# Nanobody edits against the Tdi1 C-terminal domain

The target is a T6SS immunity protein Tdi1 C-terminal domain-containing protein from Alphaproteobacteria.

Target sequence: MFETFRQNFPIESRAPTDGNPLLNTRIPGLNELLDSFGGASFKQGLYRIIRAQDLAAWNARVNLGFPEAAGRITCFGYDWQGTAFAVDSERLEEGQPGVLMFEPGTGEILEIPANIETFHDALVIENPDAALTANIYVEDWLASGGAQPAYDQCIGYKKPLFLGGEDDISNQELTDLEVYWHIMGQVMAKVKGLPPGTPVDLKGS

Starting nanobody (both chains numbered sequentially): DVQLVESGGGLVQPGGSLRLSCAASESILRSRSMAWYRQGPGEQRELVAVINPFGIPTYADSVKGRFTISRDNAKNMVYLLMSNLRPEDTAVYYCNRRNGGPWGQGTQVTVSS

The predicted pose of the binder on its target:
């Protein structure tokens, strides 16, 4: 499994693992994905795969900003902007759990027409712009001399788009992944249900 | 700099149809969700339809079954096909990225007998 992914996404670095046994899940492809690629970074930080030891923290992190997903998802990867990818226990793609995309900077959840296997062996290879926002990363961020995020980093929005921030690299910065998700999650919780662009007071959050 | 230009609005009778068009850049269409919004007289701007980069649409309940959002990446276009129009659909319609700004001038749709 993941043979085409391995050929097109060579591992560029890997965060150390603690050597503990991999979670024995029944989610198709997840155990093999994390065993083979857990902690790996690809294509200058474009895409990263979660270490098995970090799964509980990632699920909790995403559930803070997107409480509607609680009990429904298991994260497996994230992109250069900190967008999280997870399997969805409530939807099938080609007979396996489908993939959801969680964007902390936009506040959006998107359904991806793939499962774990087809996400890695087809979609990120055939349409990296849609799946990973690769065109903006390569053509705008990196081309402007932007920093490559380490495993614990992402390129986050200075002002989130759901608060009226510009969707432009001038509104983006290298940031700590956990800090970014925490701040965006708290801001999302405060503004959920308001019209786009509504002024909000972030003091006391 | 993203240039979004809406067109295709007009005066139409109830039950009629219109197709709105939005010209957008190729790079944004490849990686971003695109949306149509509308703003009626004295109302706040509301989301009408979204199409994600994979071509999966989502609609507001008020337009479900009557409106169709689509994209044509070869022509750098996003469309909103509006069918079975009602007087309450009267508004200025705006195209943008999901959570985007600044806004263009939009295109007026008026549903009146």

All structures and binding changes are computed from modelled interfaces, not measured.

## Design 1: F54→M

The binder receives F54→M in CDR2, and the predicted outcome for binding is a large decline. F54 lies against target I112, P113, L123, A130 and A131, whereas the variant cannot be placed reliably. A flexible methionine probably fills this hydrophobic patch less well than a rigid ring.

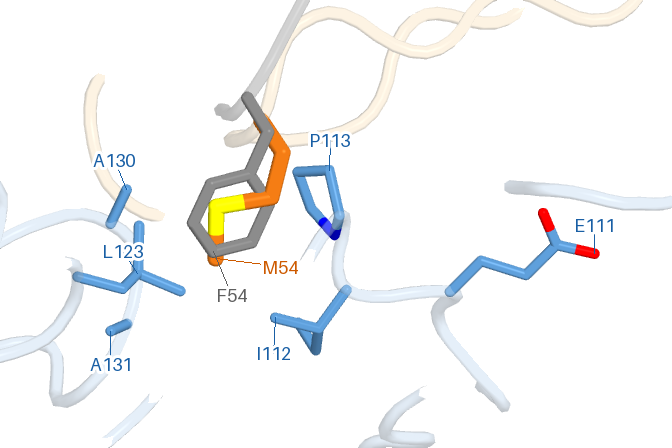
F54→M near target I112, P113, L123 and A130, with the old side chain gray, the new one orange and target residues blue. These views use one predicted model apiece and draw its polar contacts as dashes; the text counts only contacts that most of the models share.

## Design 2: R32→N, I56→V, R97→F, N99→A

With R32→N, I56→V, R97→F and N99→A applied, predicted binding is sharply reduced. The edits remove both arginines paired with target D167, shorten the side chain touching target P113, and delete the amide bonded to target T106 and E108. No dependable pose emerges, and the individual effects cannot be separated.

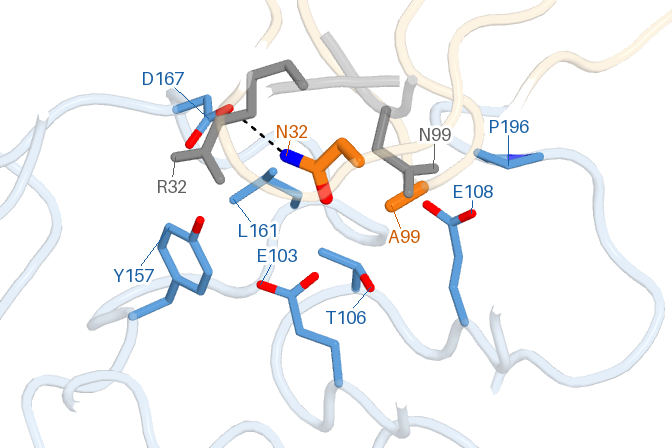
N99→A and R32→N near target T106, E108, Y157 and D167.

## Design 3: S31→N, R32→H, T58→S, R98→Y

The variant carrying S31→N, R32→H, T58→S and R98→Y is modelled as a weaker binder. H32 and Y98 still reach target D167 and E108 respectively, but without salt bridges. N31 only grazes target T133, and position 58 stays off the interface. Losing positive charge against an acidic surface may contribute.

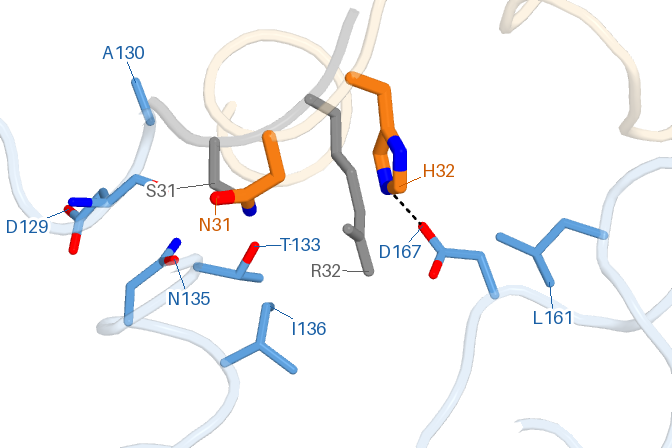
S31→N and R32→H near target T133, N135 and D167.

## Design 4: R98→N

The edit R98→N is made in CDR3, and predicted binding is essentially unchanged. A hydrogen bond replaces the salt bridge to target E108, while binder N99 loses its own bond to that residue. Position 98 apparently needs no charge. The starting design remains the running best.

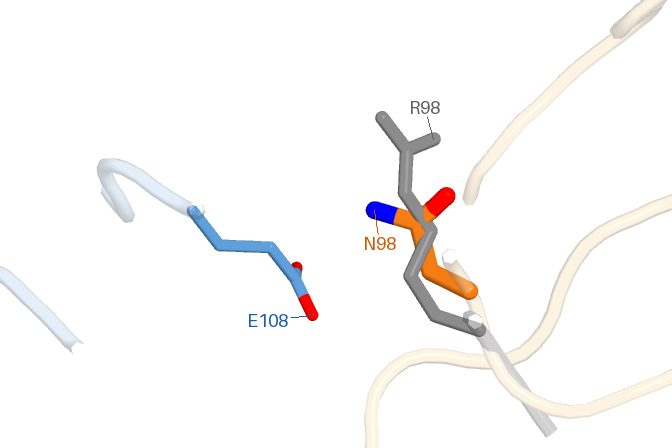
R98→N beside target E108.

## Design 5: S33→V

With S33→V applied in CDR1, predicted binding is enhanced. Serine only brushes target E108 and L110, whereas valine rests against L110, plausibly burying nonpolar surface. Binder I28 also meets target I136, and binder N52 bonds to the backbone of target E111. This design becomes the running best.

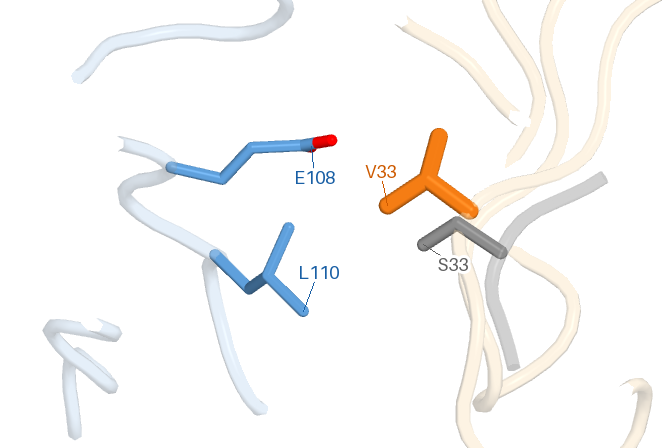
S33→V near target E108 and L110.

## Design 6: P53→Y

The P53→Y variant is modelled as a much weaker binder. In CDR2, proline touches target L110 and A130, but tyrosine keeps only A130. The pose moves, and CDR1 loses contacts with target T133, N135 and I136. The ring may be too bulky here, or the loop may depend on proline's rigidity.

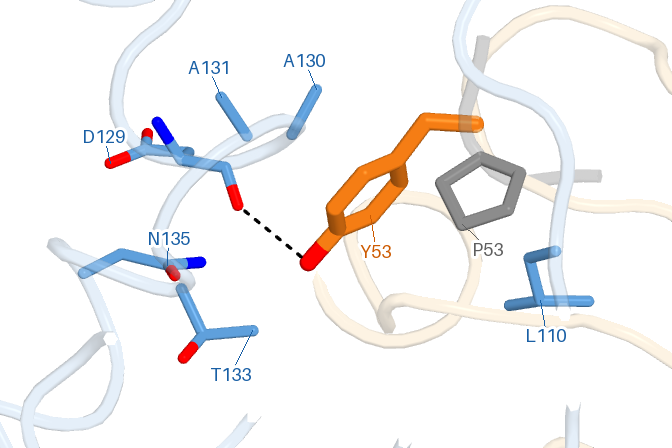
P53→Y near target L110 and A130.

## Design 7: R30→F, S31→L, N52→Q, R97→N

The binder receives R30→F, S31→L, N52→Q and R97→N, and the predicted outcome is a steep decline. The arginines that pair with target D129 and D167 are gone, and the residues facing target T133 and E111 are larger. The model finds no convincing pose, leaving the responsible edit unknown.

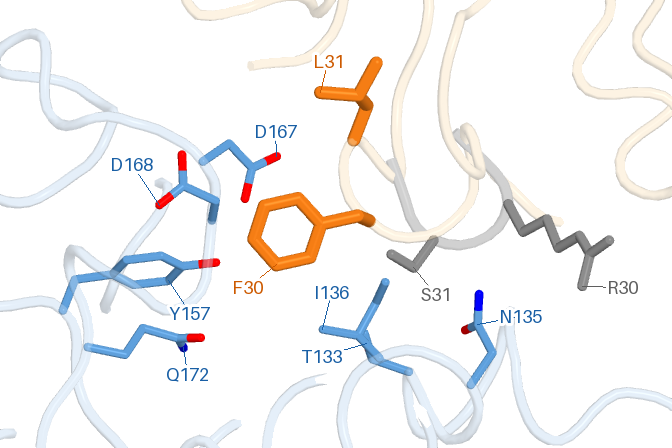
R30→F and S31→L, laid onto the earlier design's pose, near target T133, N135 and I136.

## Design 8: F54→L

With F54→L applied, predicted binding is greatly reduced, and the binder's placement becomes uncertain. Leucine, like methionine, is nonpolar, so hydrophobicity alone seems insufficient. The patch around target P113 and L123 probably prefers a broad aromatic face.

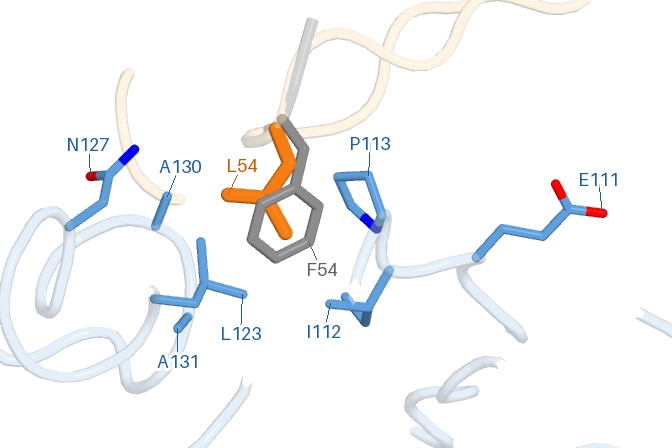
F54→L near target I112, P113, L123 and A130.

## Design 9: R30→G

The R30→G variant is modelled as about equal to the running best. Glycine gives up this CDR1 position's salt bridge to target D129, while binder R97 gains contact with target L161. That bridge appears dispensable, perhaps because water competes for it. The edit is not carried forward.

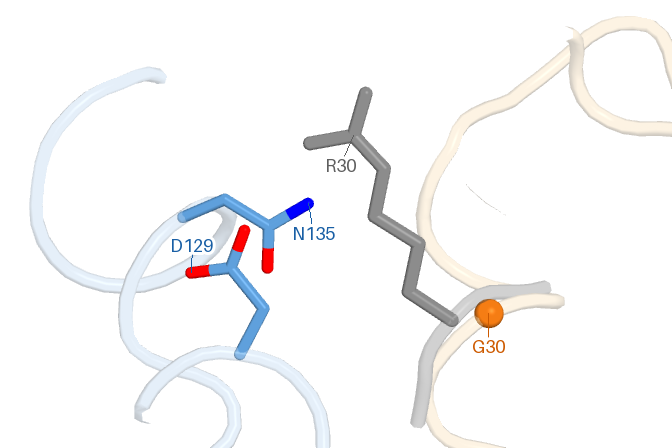
R30→G near target D129 and N135.

## Design 10: I28→R, N52→I, F54→L, R98→K

The edits I28→R, N52→I, F54→L and R98→K are made together, and predicted binding declines. R28 forms salt bridges with target D140 and D167, and K98 with target E108. However, I52 cannot hydrogen-bond through its side chain to target E111, and L54 occupies the hydrophobic patch without reaching target A131. The added ion pairs seemingly fail to offset the losses.

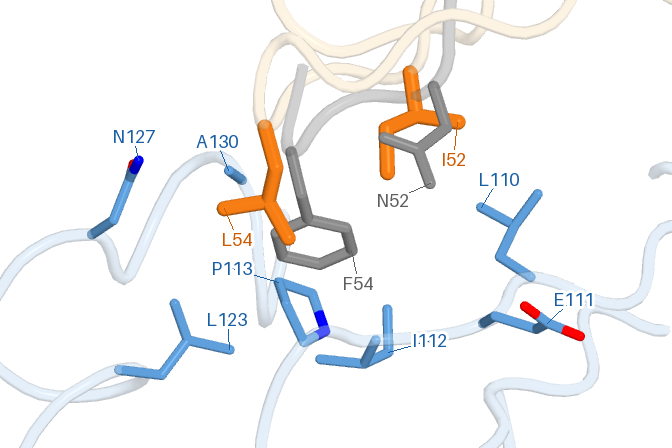
F54→L and N52→I near target L110, E111, P113 and L123.

## Design 11: N99→F

With N99→F applied in CDR3, predicted binding is enhanced. Asparagine offers a hydrogen bond to target E108, whereas phenylalanine settles against target T106, E108, L161 and F162. The pose adjusts and binder R32 loses its bond to target Y157, but the newly covered nonpolar surface probably outweighs this. The design becomes the running best.

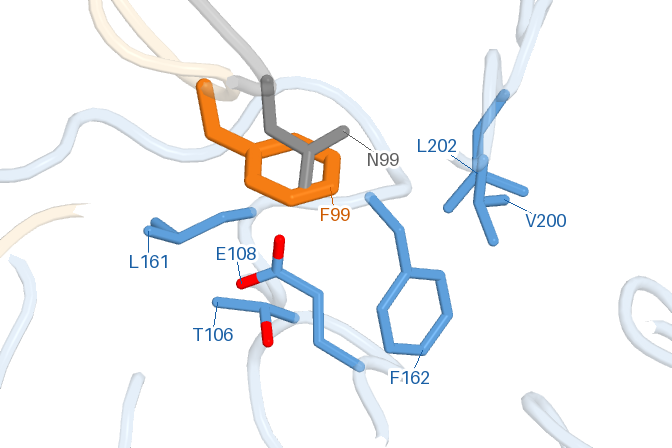
N99→F, with the old binder laid onto the new pose, near target T106, E108, L161 and F162.

## Design 12: I28→V, L29→V, S31→A, R98→T

The variant carrying I28→V, L29→V, S31→A and R98→T is modelled as a stronger binder. V28 fits against target I136 and D167, and T98 hydrogen-bonds to target E108, where their predecessors made only glancing contact. A31 keeps target T133 but forfeits serine's hydrogen bonds, and V29 has no lasting target contact.

The pose shifts, bringing binder framework residue D1 onto target E166, D167 and D168. Smaller side chains may permit this fit, though no single edit can be credited. All four enter the running best.

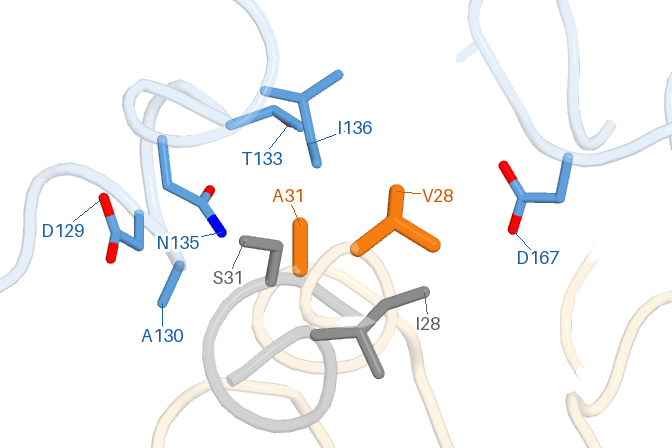
S31→A and I28→V near target T133, I136 and D167.

## Design 13: S27→Q, R30→E, P53→R, F99→L

The binder receives S27→Q, R30→E, P53→R and F99→L, and the predicted outcome is a large decline, with no reliable pose. The edits replace the serine bonded to target N135, reverse the charge facing target D129, put a long charged chain by target L110, and remove the ring beside target L161. Any of these could contribute.

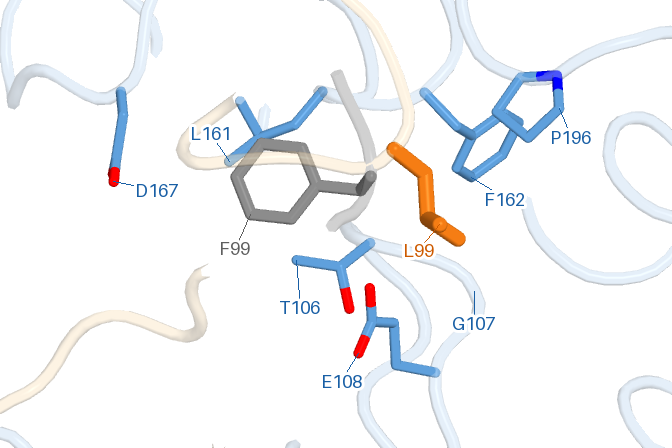
F99→L near target T106, E108 and L161.

## Design 14: V28→I, R97→I, T98→G, F99→Y

With V28→I, R97→I, T98→G and F99→Y applied, predicted binding is strongly reduced. I28 and I97 disengage, removing a salt bridge to target D167, and G98 loses the hydrogen bond to target E108. Y99 still touches target T106 and L161 and bonds to D167. The pose changes, and binder S27 releases target N135, so the damage appears widely spread.

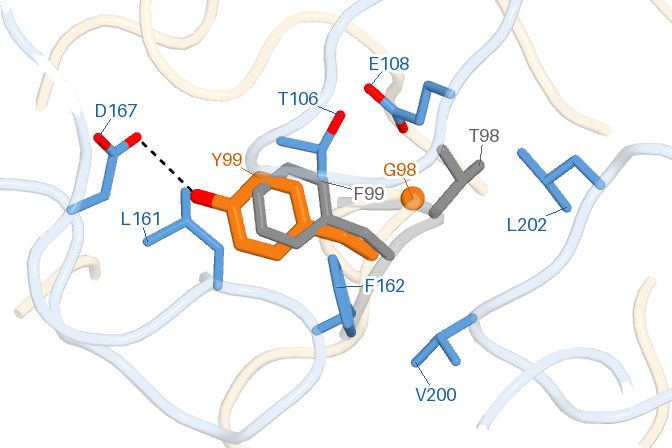
F99→Y and T98→G near target T106, E108, L161 and D167.

## Design 15: V28→L

The V28→L variant is modelled as a much weaker binder. Leucine loses valine's contacts with target I136 and D167, and binder D1 loses contacts with target E166 and D168. Compact valine seems to suit this pose, since isoleucine also disengages in design 14.

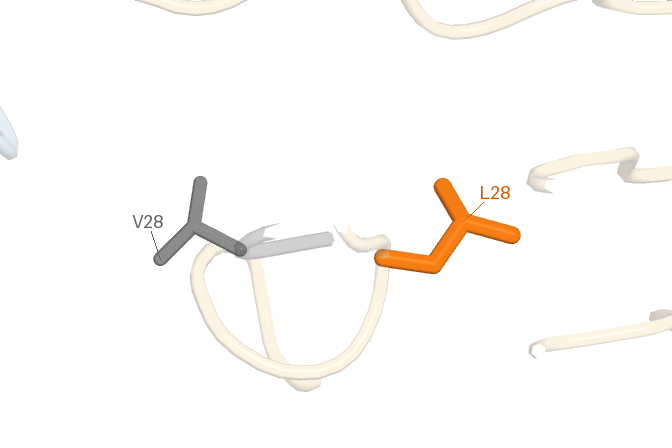
V28→L, with the old binder laid onto the new pose and no target residue close enough to draw.

## Design 16: R32→W

The edit R32→W is made in CDR1, and predicted binding falls steeply. Arginine hydrogen-bonds to target Y157 and forms a salt bridge with target D167. Tryptophan touches and hydrogen-bonds to D167 but supplies no charge and misses Y157. Binder D1 also loses contacts along target E166–D168.

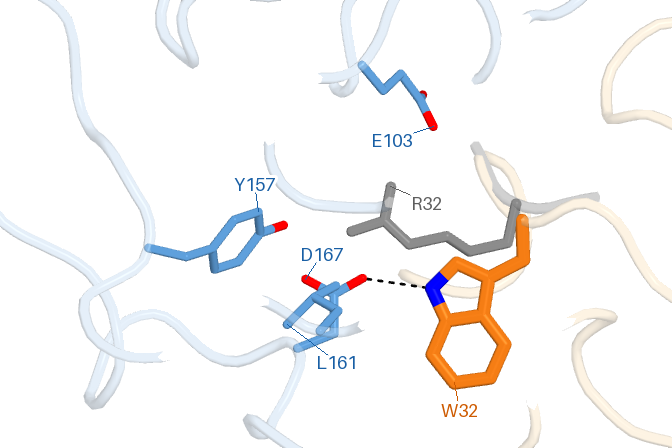
R32→W near target E103, Y157 and D167.

## Design 17: R32→Y

With R32→Y applied, predicted binding is greatly reduced. Tyrosine likewise hydrogen-bonds to target D167, while the salt bridge, the bond to target Y157 and contacts from binder D1 disappear. A neutral ring apparently cannot replace arginine's charge and reach.

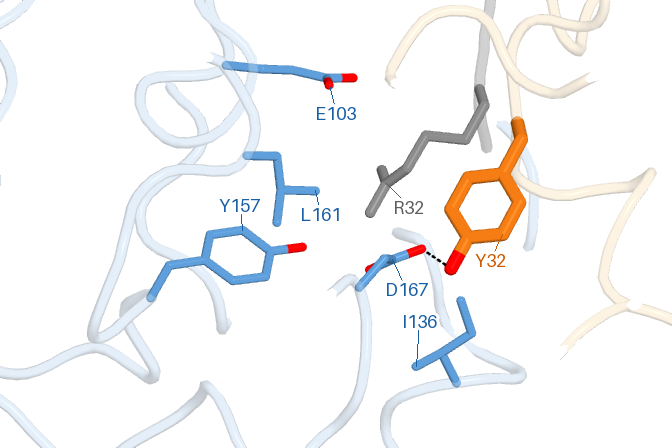
R32→Y near target E103, Y157 and D167.

## What the predictions favor

The overall best is design 12, which carries I28→V, L29→V, S31→A, S33→V, R98→T and N99→F and is predicted to bind far better than the starting nanobody.

Final sequence: DVQLVESGGGLVQPGGSLRLSCAASESVVRARVMAWYRQGPGEQRELVAVINPFGIPTYADSVKGRFTISRDNAKNMVYLLMSNLRPEDTAVYYCNRTFGGPWGQGTQVTVSS

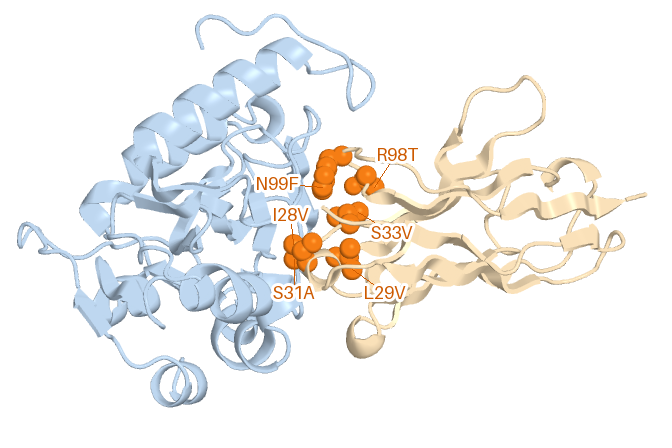
The final complex, with the target pale blue, the binder pale orange and side chains that differ from the start as orange spheres.

The predictions favor phenylalanine at binder position 54, on the target patch around I112, P113 and L123, and at 99, beside target T106 and L161. Compact nonpolar residues suit the contacts nearby, with binder V33 and P53 at target L110 and binder V28 at target I136.

Charge appears most useful at target D167, which pairs with binder R32 and R97, although R97 is never edited alone. The salt bridges from binder positions 30 and 98 seem optional, and a small hydrogen-bonding residue at 98 suffices for target E108. Binder D1, S27 and N52 add polar contacts whose individual value is untested.

The predictions argue against methionine or leucine at binder position 54, tyrosine at 53, leucine at 28 and neutral aromatic rings at 32.